Client: Which surface of the target does this nanobody cover?

Consultant: A mostly helical face of an Hpt domain-containing protein from Micrococcaceae, where hydrophobic side chains lie alongside charged ones. Every structure here is a computed prediction, and every outcome comes from scoring its interface, not from measurement.

Client: The target sequence is: MPLVDATVLEELEDELAGSGLAQRFARDYTAMWDQRYTRLAAAVESQDRASALDAVISLKITSAMVGGLRLAKLAELLEAVIRRGDFGEGQLLMGRVAEDGGQTVSELQATYILEND

The starting nanobody is: EVQLLESGGGEVQPGGSLRLSCAASGSTSGNVRMSWYRQAPGKQREWVSTIILNIYIYYAESVKGRFTISRDNAKNTLYLQMSSLRAEDTAVYYCARGFLDTSRGFTFYDYWGQGTLVTVKP

Predicted complex (target, then binder):
């Protein structure tokens, strides 16, 4: 079962009257993934609560907007863990974030980026 | 509940500039998609610009290079700096906010402002 719900980006494109915004956002999301992941991972490892919250909330929002709903749900779980200061559990969840993030990026590339080069 | 209030509209000559503001209030401000739309009399509402997380910024081709969207998170205010204004920019300008619910997916533009009129004299 795919991690990306294509109807999310389809609805965005429909609302914006075929502006190409959904495709541009998917492209920007995949291009920013490594930087976004690295910032979150470093903040969790250093137990920097403020930076980790900023990074995970950004991950949650952008993943939801690109249709990566499983990753967005995982980010929501990680956000709760960080808020209560459980960086041990946070570190464990980072492995799932890396895995689901990679799958999400791969699906977006296959659907929205490679087909439109 | 989110409330959006636009201001900064008015009359301006062709080639002039205006800055529109959209003050947002409510519990979900600051972390969502925000947009400007405009509607000329008798026409459908037209997308103008979108900003996401102060990072991803997009413009309609008709305004690219002349309009700049920005956001001040401390003031919870969205801006649209308009320059090189033309008669076809005459419209009521609206700001809009997209609702985020990660459990049910993303829903679009649940909150709209009342609008601010921009008139560019012919």
């Amino acid at each position: 079962m795919p991690l990306v719900d294509a109807t999310v980006l389809e609805e965005l494109e429909d609302e914006l009257a075929g502006s190409g915004l959904a495709q541009r956002f998917a492209r920007d999301y995949t291009a920013m993934w490594d930087q976004r992941y690295t910032r979150l991972a470093a903040a969790v490892e250093s137990q920097d609560r403020a930076s980790a919250l900023d990074a995970v909330i950004s991950l949650k929002i952008t993943s939801a907007m690109v249709g990566g709903l499983r990753l967005a749900k995982l980010a929501e779980l990680l956000e709760a863990v960080i808020r209560r200061g459980d960086f041990g559990e946070g570190q464990l969840l980072m492995g799932r974030v890396a895995e689901d993030g990679g799958q999400t990026v791969s699906e977006l590339q296959a659907t929205y980026i490679l087909e439109n080069d | 509940e989110v409330q959006l209030l636009e201001s900064g509209g008015g009359e301006v000559q062709p080639g002039g500039s205006l800055r529109l503001s959209c003050a947002a209030s409510g519990s979900t401000s600051g972390n969502v998609r925000m947009s400007w739309y405009r509607q000329a009399p008798g026409k459908q509402r037209e997308w103008v610009s979108t900003i996401i997380l102060n990072i991803y910024i997009y413009y309609a081709e008709s305004v690219k290079g002349r309009f700049t969207i920005s956001r001040d998170n401390a003031k919870n205010t969205l801006y649209l700096q308009m320059s090189s204004l033309r008669a076809e920019d005459t419209a009521v300008y609206y700001c809009a906010r997209g609702f985020l619910d990660t459990s049910r997916g993303f829903t679009f533009y649940d909150y709209w402002g009342q609008g601010t009129l921009v008139t560019v004299k012919p």

Numbering runs sequentially along each chain, not by an antibody scheme. Each mutant is compared with its parent, the best design so far. What does Y56->F/Y58->K do in the binder's CDR2?

Consultant: Y56 touches target F25, D28 and M32 and hydrogen-bonds to R36; Y58 touches target L21 and R24 and hydrogen-bonds to D28. The mutant scores about level with the parent, which stays. The binder sits differently, with F56 against target L16, L21, R24 and F25, and K58 bonding to the backbone of L16 and A17. Similar scores can hide different interfaces.

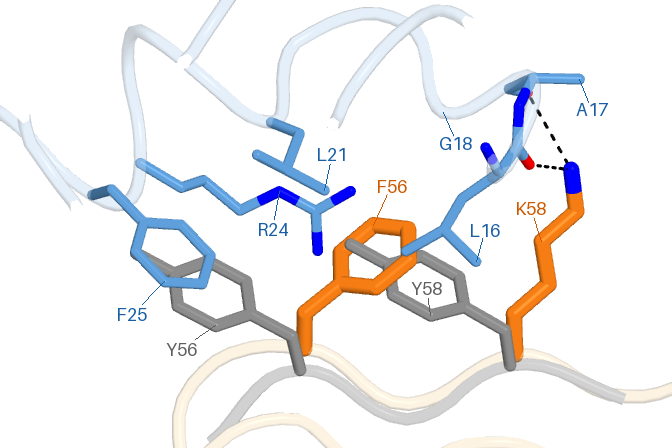
Y56->F/Y58->K near target L16, A17, L21 and F25, with the old binder overlaid on the new pose, old side chains gray, new ones orange and target residues blue. Throughout, dashed lines are the polar contacts of just the one model drawn; a bond that most other predictions lack is treated as absent in the text.

Client: And F108->I, in CDR3?

Consultant: F108 rests against target E11, L12 and E15. The mutant scores far below the parent. No reliable placement emerges for it; perhaps a smaller, branched side chain cannot replace the ring's broad face.

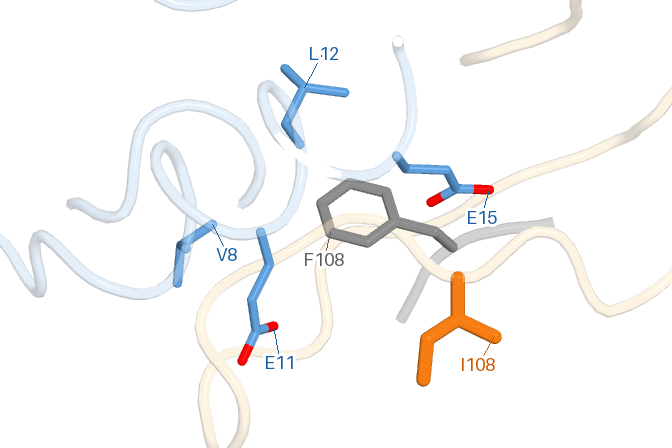
F108->I overlaid on the parent's pose, near target V8, E11, L12 and E15.

Client: What about I55->E/Y56->F?

Consultant: I55 only grazes target M32, while Y56 holds the hydrogen bond to target R36. The modelled interaction gets stronger, and this becomes the parent. E55 forms a salt bridge with R36 and a hydrogen bond to target S58, and F56 keeps target F25, D28 and M32. Dividing polar and nonpolar work between two residues seems to pay, although binder F106 leaves target M65 and binder F108 leaves target E15.

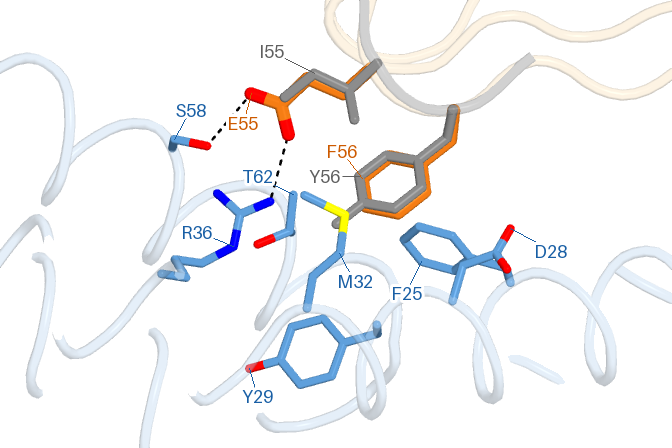
I55->E/Y56->F with target F25, D28, M32, R36 and S58.

Client: How does D110->L fare?

Consultant: D110, in CDR3, has no consistent partner. The mutant scores above the parent and replaces it. L110 touches target E15, binder framework residue Y37 bonds to E15's backbone, and binder F106 and F108 reach target K73 and A64, respectively. Removing a negative charge near a glutamate may help as much as the added contact.

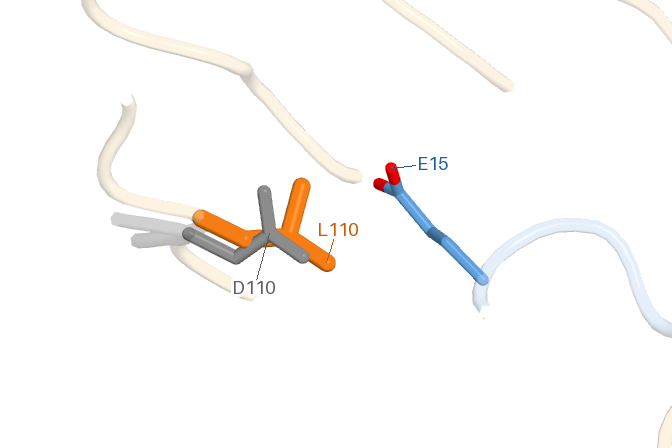
D110->L beside target E15.

Client: What happens with R33->M, in CDR1?

Consultant: R33 touches target L12 and M65 and pairs with E15's charge. The score is essentially unchanged, so the parent stays. M33 keeps L12 and M65 and adds target L16, while binder W47 and F108 lose contacts. Hydrophobic contact may offset the missing salt bridge.

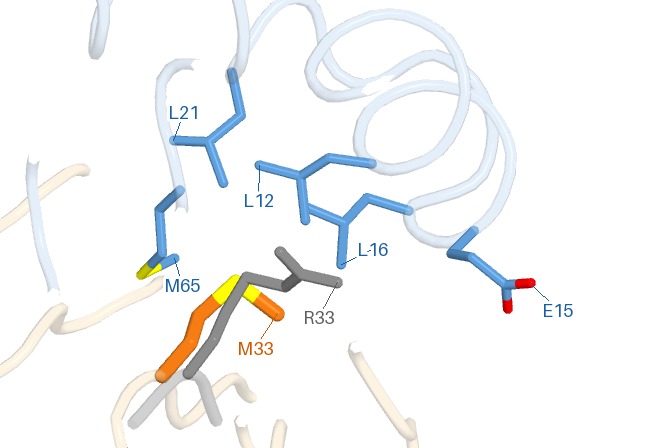
R33->M among target L12, E15, L16 and M65.

Client: And I52->Y/Y58->M?

Consultant: In CDR2, I52 lies against target F25 and M65, and Y58 spans target L21, R24, F25 and D28. The modelled interaction gets much weaker. The pose is too uncertain to read contacts from, so crowding at 52 and losing the ring at 58 both remain possible causes.

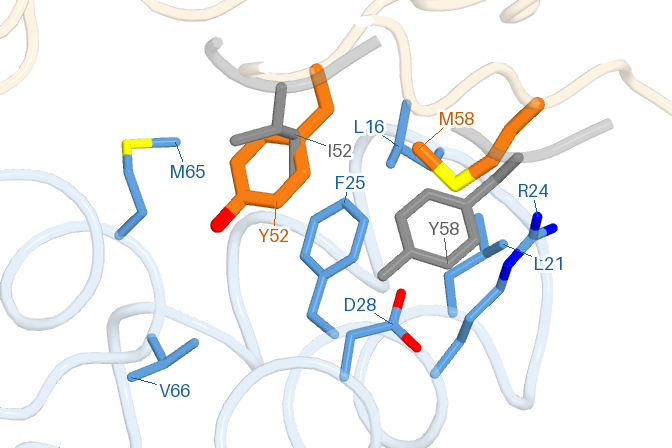
I52->Y/Y58->M with target L21, R24, F25, D28 and M65.

Client: What does R33->K/F56->P do?

Consultant: R33 meets target L12, E15 and M65; F56 covers target F25, D28, Y29 and M32. This scores far below the parent. K33 preserves arginine's contacts, salt bridge included, but P56 merely brushes D28, and binder F108 loses target A64. Proline is the likelier cause, since it removes the aromatic surface and constrains the backbone.

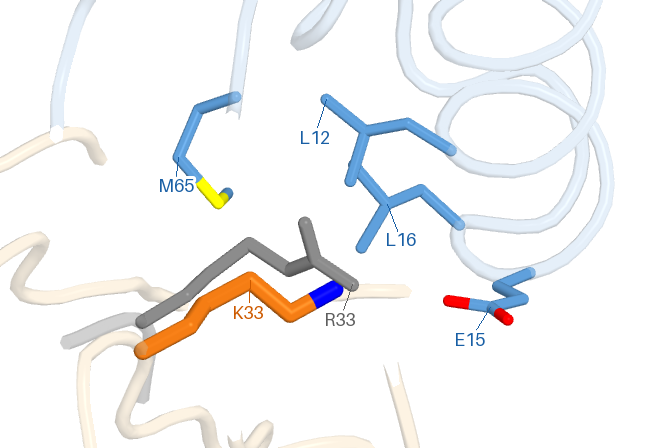
R33->K near target L12, E15, L16 and M65.

Client: How about L53->N/L100->S?

Consultant: These leucines, in CDR2 and CDR3, both touch target I61. The modelled interaction weakens. N53 hydrogen-bonds to target S58 and touches I61 and T62, while S100 just skims target A64. The new bond probably cannot repay the lost hydrophobic cover over I61.

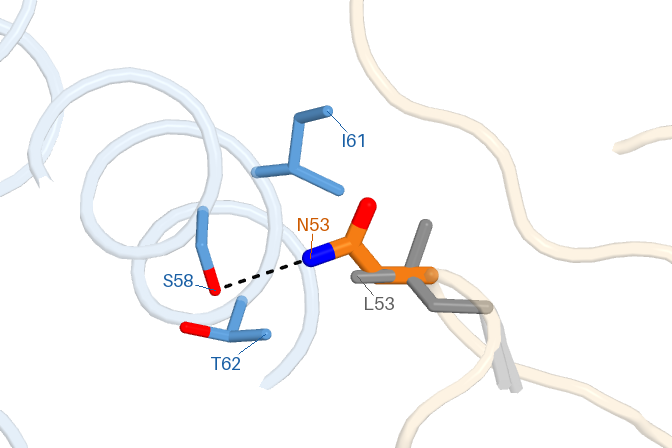
L53->N with target S58, I61 and T62.

Client: And F56->I/F108->E?

Consultant: F56 covers the target's F25 and M32 patch, and F108 now sits on target A64 and M65. The mutant scores below the parent. I56 makes only glancing contact with target F25, R36 and T62, and E108 finds no lasting partner. Either lost ring could be responsible.

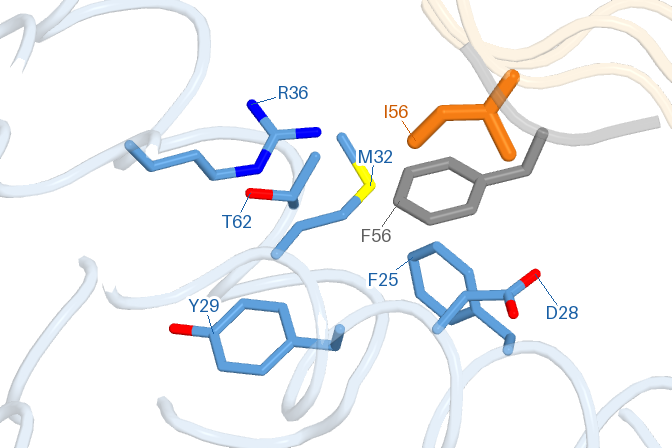
F56->I near target F25, M32, R36 and T62.

Client: What comes of V32->M/I52->Y?

Consultant: V32, in CDR1, touches target I61 and M65; I52 touches target F25 and M65. The score falls far below the parent's. Y52 keeps isoleucine's partners, but binder M32 hardly reaches M65, binder Y37 loses its backbone bond, and binder F108 leaves target A64. Both mutants containing Y52 fare badly, suggesting limited room, though neither isolates that edit.

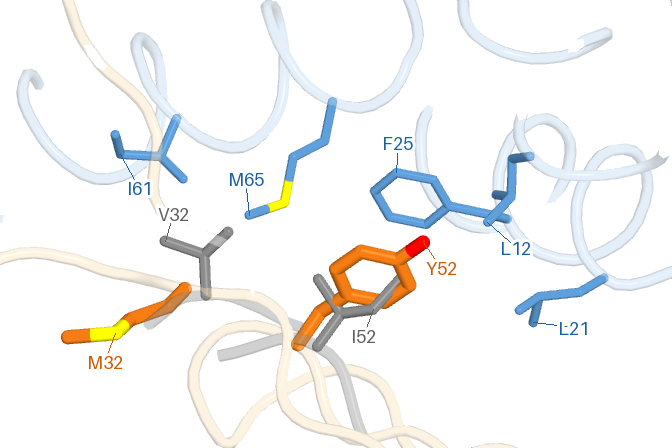
V32->M/I52->Y with target F25, I61 and M65.

Client: What about F56->V alone?

Consultant: F56 lies across target F25, D28, Y29 and M32. The modelled interaction becomes much weaker. V56 retains only a faint contact with D28, so this patch appears to need the reach and breadth of an aromatic ring.

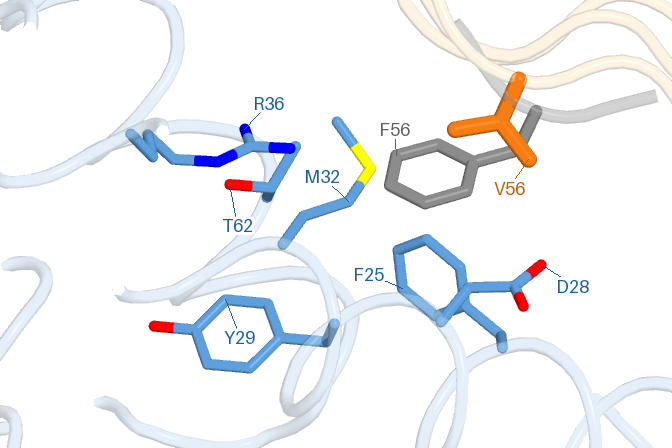
F56->V near target F25, D28, Y29 and M32.

Client: And R33->M/G98->R?

Consultant: R33 touches target L12 and M65 and supplies the salt bridge to E15; G98, in CDR3, has no regular contact. This scores above the parent and is carried forward. M33 keeps L12 and M65, while R98 lies against L12 and takes over the bridge. Since R33->M alone is neutral on the same parent, adding R98 makes the difference, probably by restoring the charge pair.

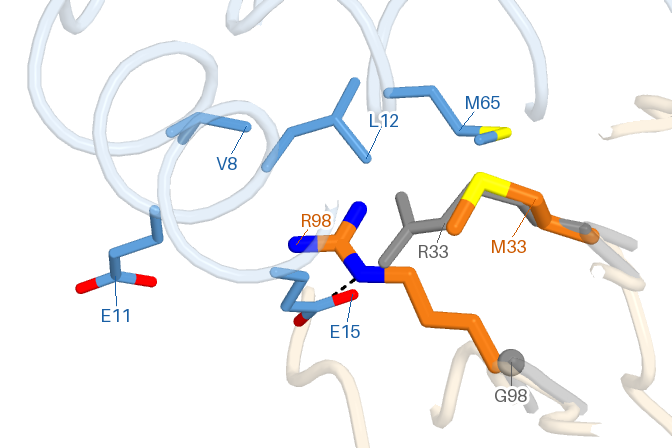
R33->M/G98->R with target E11, L12, E15 and M65.

Client: How does M33->F/L110->R do?

Consultant: M33 touches target L12 and M65, and L110 touches target E15. The modelled interaction gets weaker. F33 keeps the same partners and R110 even adds a salt bridge to E15, so the contacts don't explain the drop. With binder R98 already there, another positive charge may offer little.

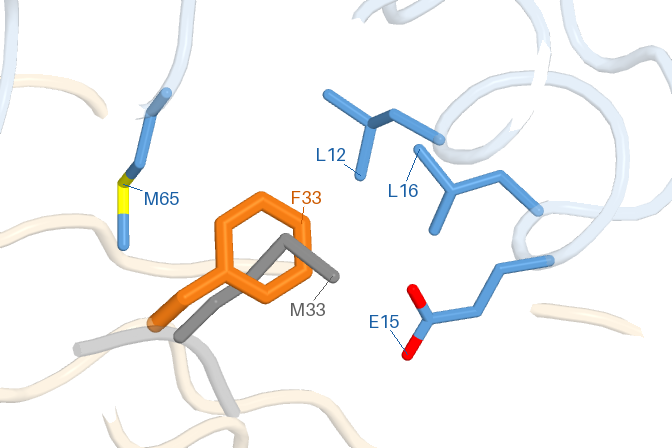
M33->F among target L12, E15, L16 and M65.

Client: What does F108->L do?

Consultant: F108 rests on target A64 and M65. The mutant comes in below the parent. L108 makes no persistent contact, and binder Y37 and R98 each lose a contact with target E15. Leucine is hydrophobic too, so shape and reach probably matter here.

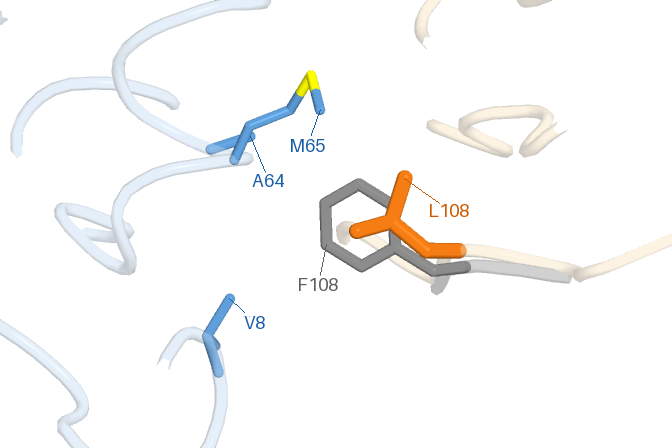
F108->L near target V8, A64 and M65.

Client: And N31->P/R104->G?

Consultant: Neither N31 in CDR1 nor R104 in CDR3 consistently meets the target. The mutant scores about the same, and the parent is kept. Neither replacement engages the target either, which likely explains why such drastic edits are tolerated.

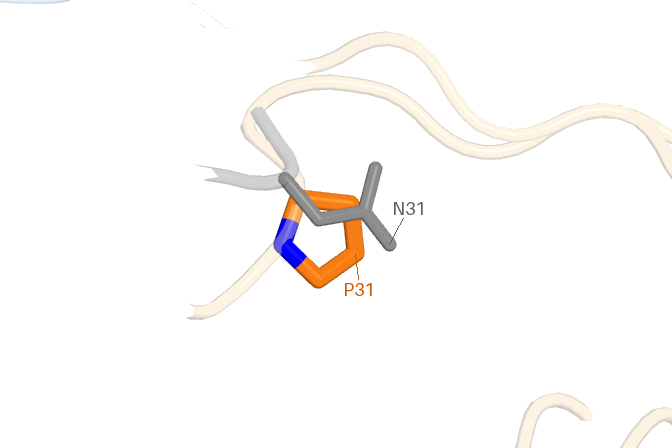
N31->P, with no target residue close enough to draw.

Client: What about Y58->M by itself?

Consultant: Y58 covers target L21, R24, F25 and D28, hydrogen-bonding to D28. The modelled interaction gets weaker. M58 holds only L21 and R24, while binder F106 and F108 lose target K60 and A64, respectively. Methionine lacks both the ring and the hydrogen-bond donor that this site seems to favor.

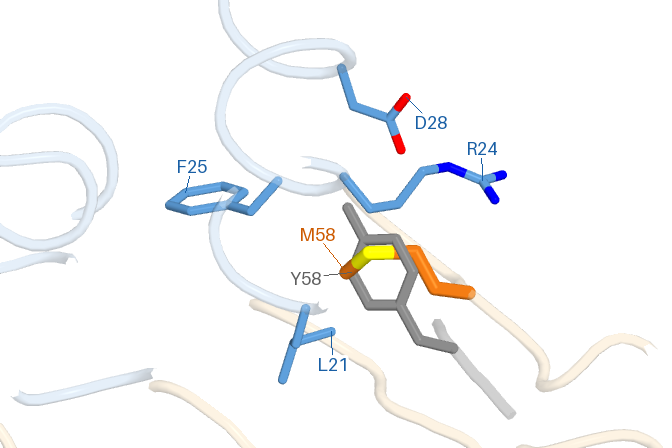
Y58->M with target L21, R24, F25 and D28.

Client: How does F108->W fare?

Consultant: F108's partners are again target A64 and M65. This mutant scores below the parent. W108 keeps both; binder M33 and L53 gain target L16 and S58, but binder L110 loses target E15. The contacts give no clear explanation, though the larger ring may shift its neighbors.

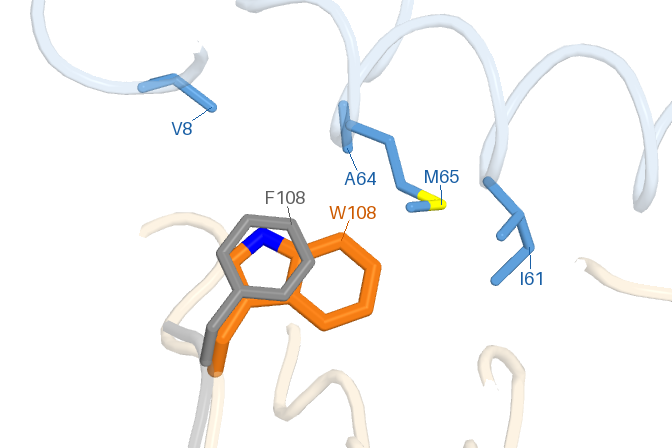
F108->W near target V8, I61, A64 and M65.

Client: And Y58->N/L100->G?

Consultant: Y58 spans target L21, R24, F25 and D28, and L100 touches target I61. The modelled interaction gets far weaker. N58 keeps only the hydrogen bond to D28, and G100 has no stable contact. Binder Y37, W47 and R98 also lose contacts, although M33 gains target L21. The hydrogen bond apparently cannot compensate for so much lost surface.

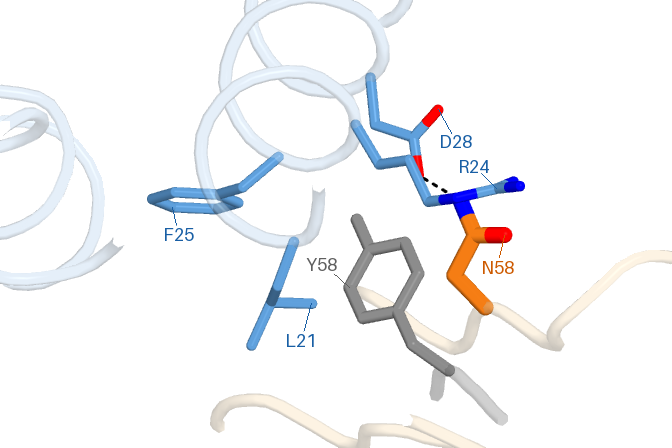
Y58->N with target L21, R24, F25 and D28.

Client: What happens with Y58->W?

Consultant: Y58 lies over that same patch and bonds to target D28. The mutant scores on a par with the parent, which stays. W58 reproduces both the coverage and the bond, with some reshuffling around target E15 and L16. That supports a preference for an aromatic ring carrying a donor.

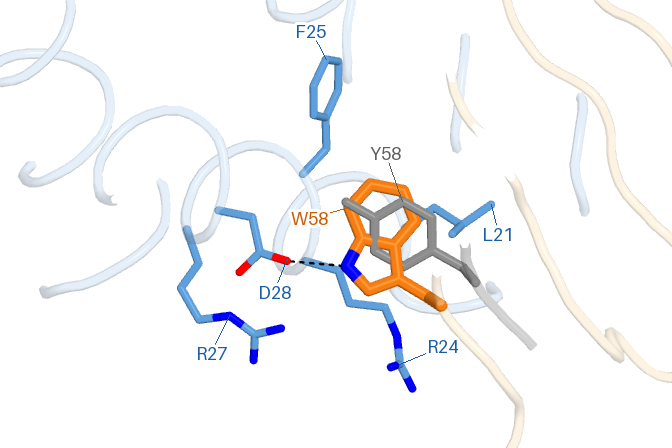
Y58->W with target L21, R24, F25, R27 and D28.

Client: Which design is best overall?

Consultant: The one carrying R33->M/I55->E/Y56->F/G98->R/D110->L. It scores far above the start, and its interface is predicted with confidence.

Its sequence is: EVQLLESGGGEVQPGGSLRLSCAASGSTSGNVMMSWYRQAPGKQREWVSTIILNEFIYYAESVKGRFTISRDNAKNTLYLQMSSLRAEDTAVYYCARRFLDTSRGFTFYLYWGQGTLVTVKP

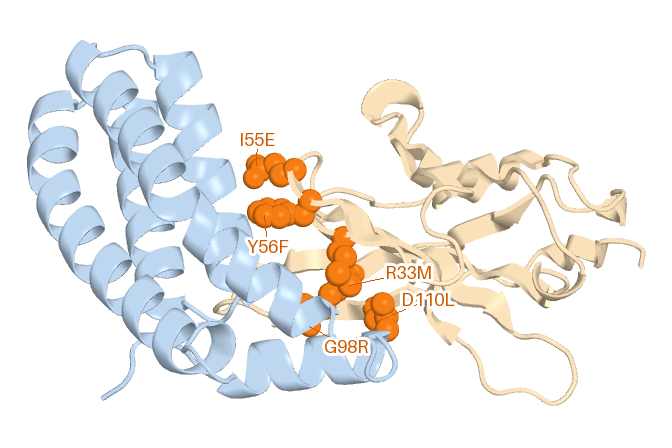
The whole final complex, with the target pale blue, the binder pale orange and side chains that differ from the start as orange spheres.

Client: So what does this target want from a binder?

Consultant: The predictions favor aromatic side chains at three binder positions: phenylalanine at 56 over target F25 and M32, tyrosine or tryptophan at 58 bonding to target D28, and phenylalanine at 108 against target A64 and M65. Moderately sized hydrophobic residues, binder V32, M33, I52, L53 and L100, cover target L12, F25, I61 and M65. Binder Y37, W47 and F106 extend the interface, though no mutant tests them.

Around that patch, the predictions favor complementary charges: glutamate at 55 for target R36 and arginine at 98 for target E15, with leucine rather than aspartate at 110. They disfavor giving up the rings at 56, 58 or 108, or enlarging 108. On the less certain evidence of paired edits, they also disfavor extra bulk at 32 and 52, polar replacements for the leucines at 53 and 100, and phenylalanine at 33 combined with arginine at 110.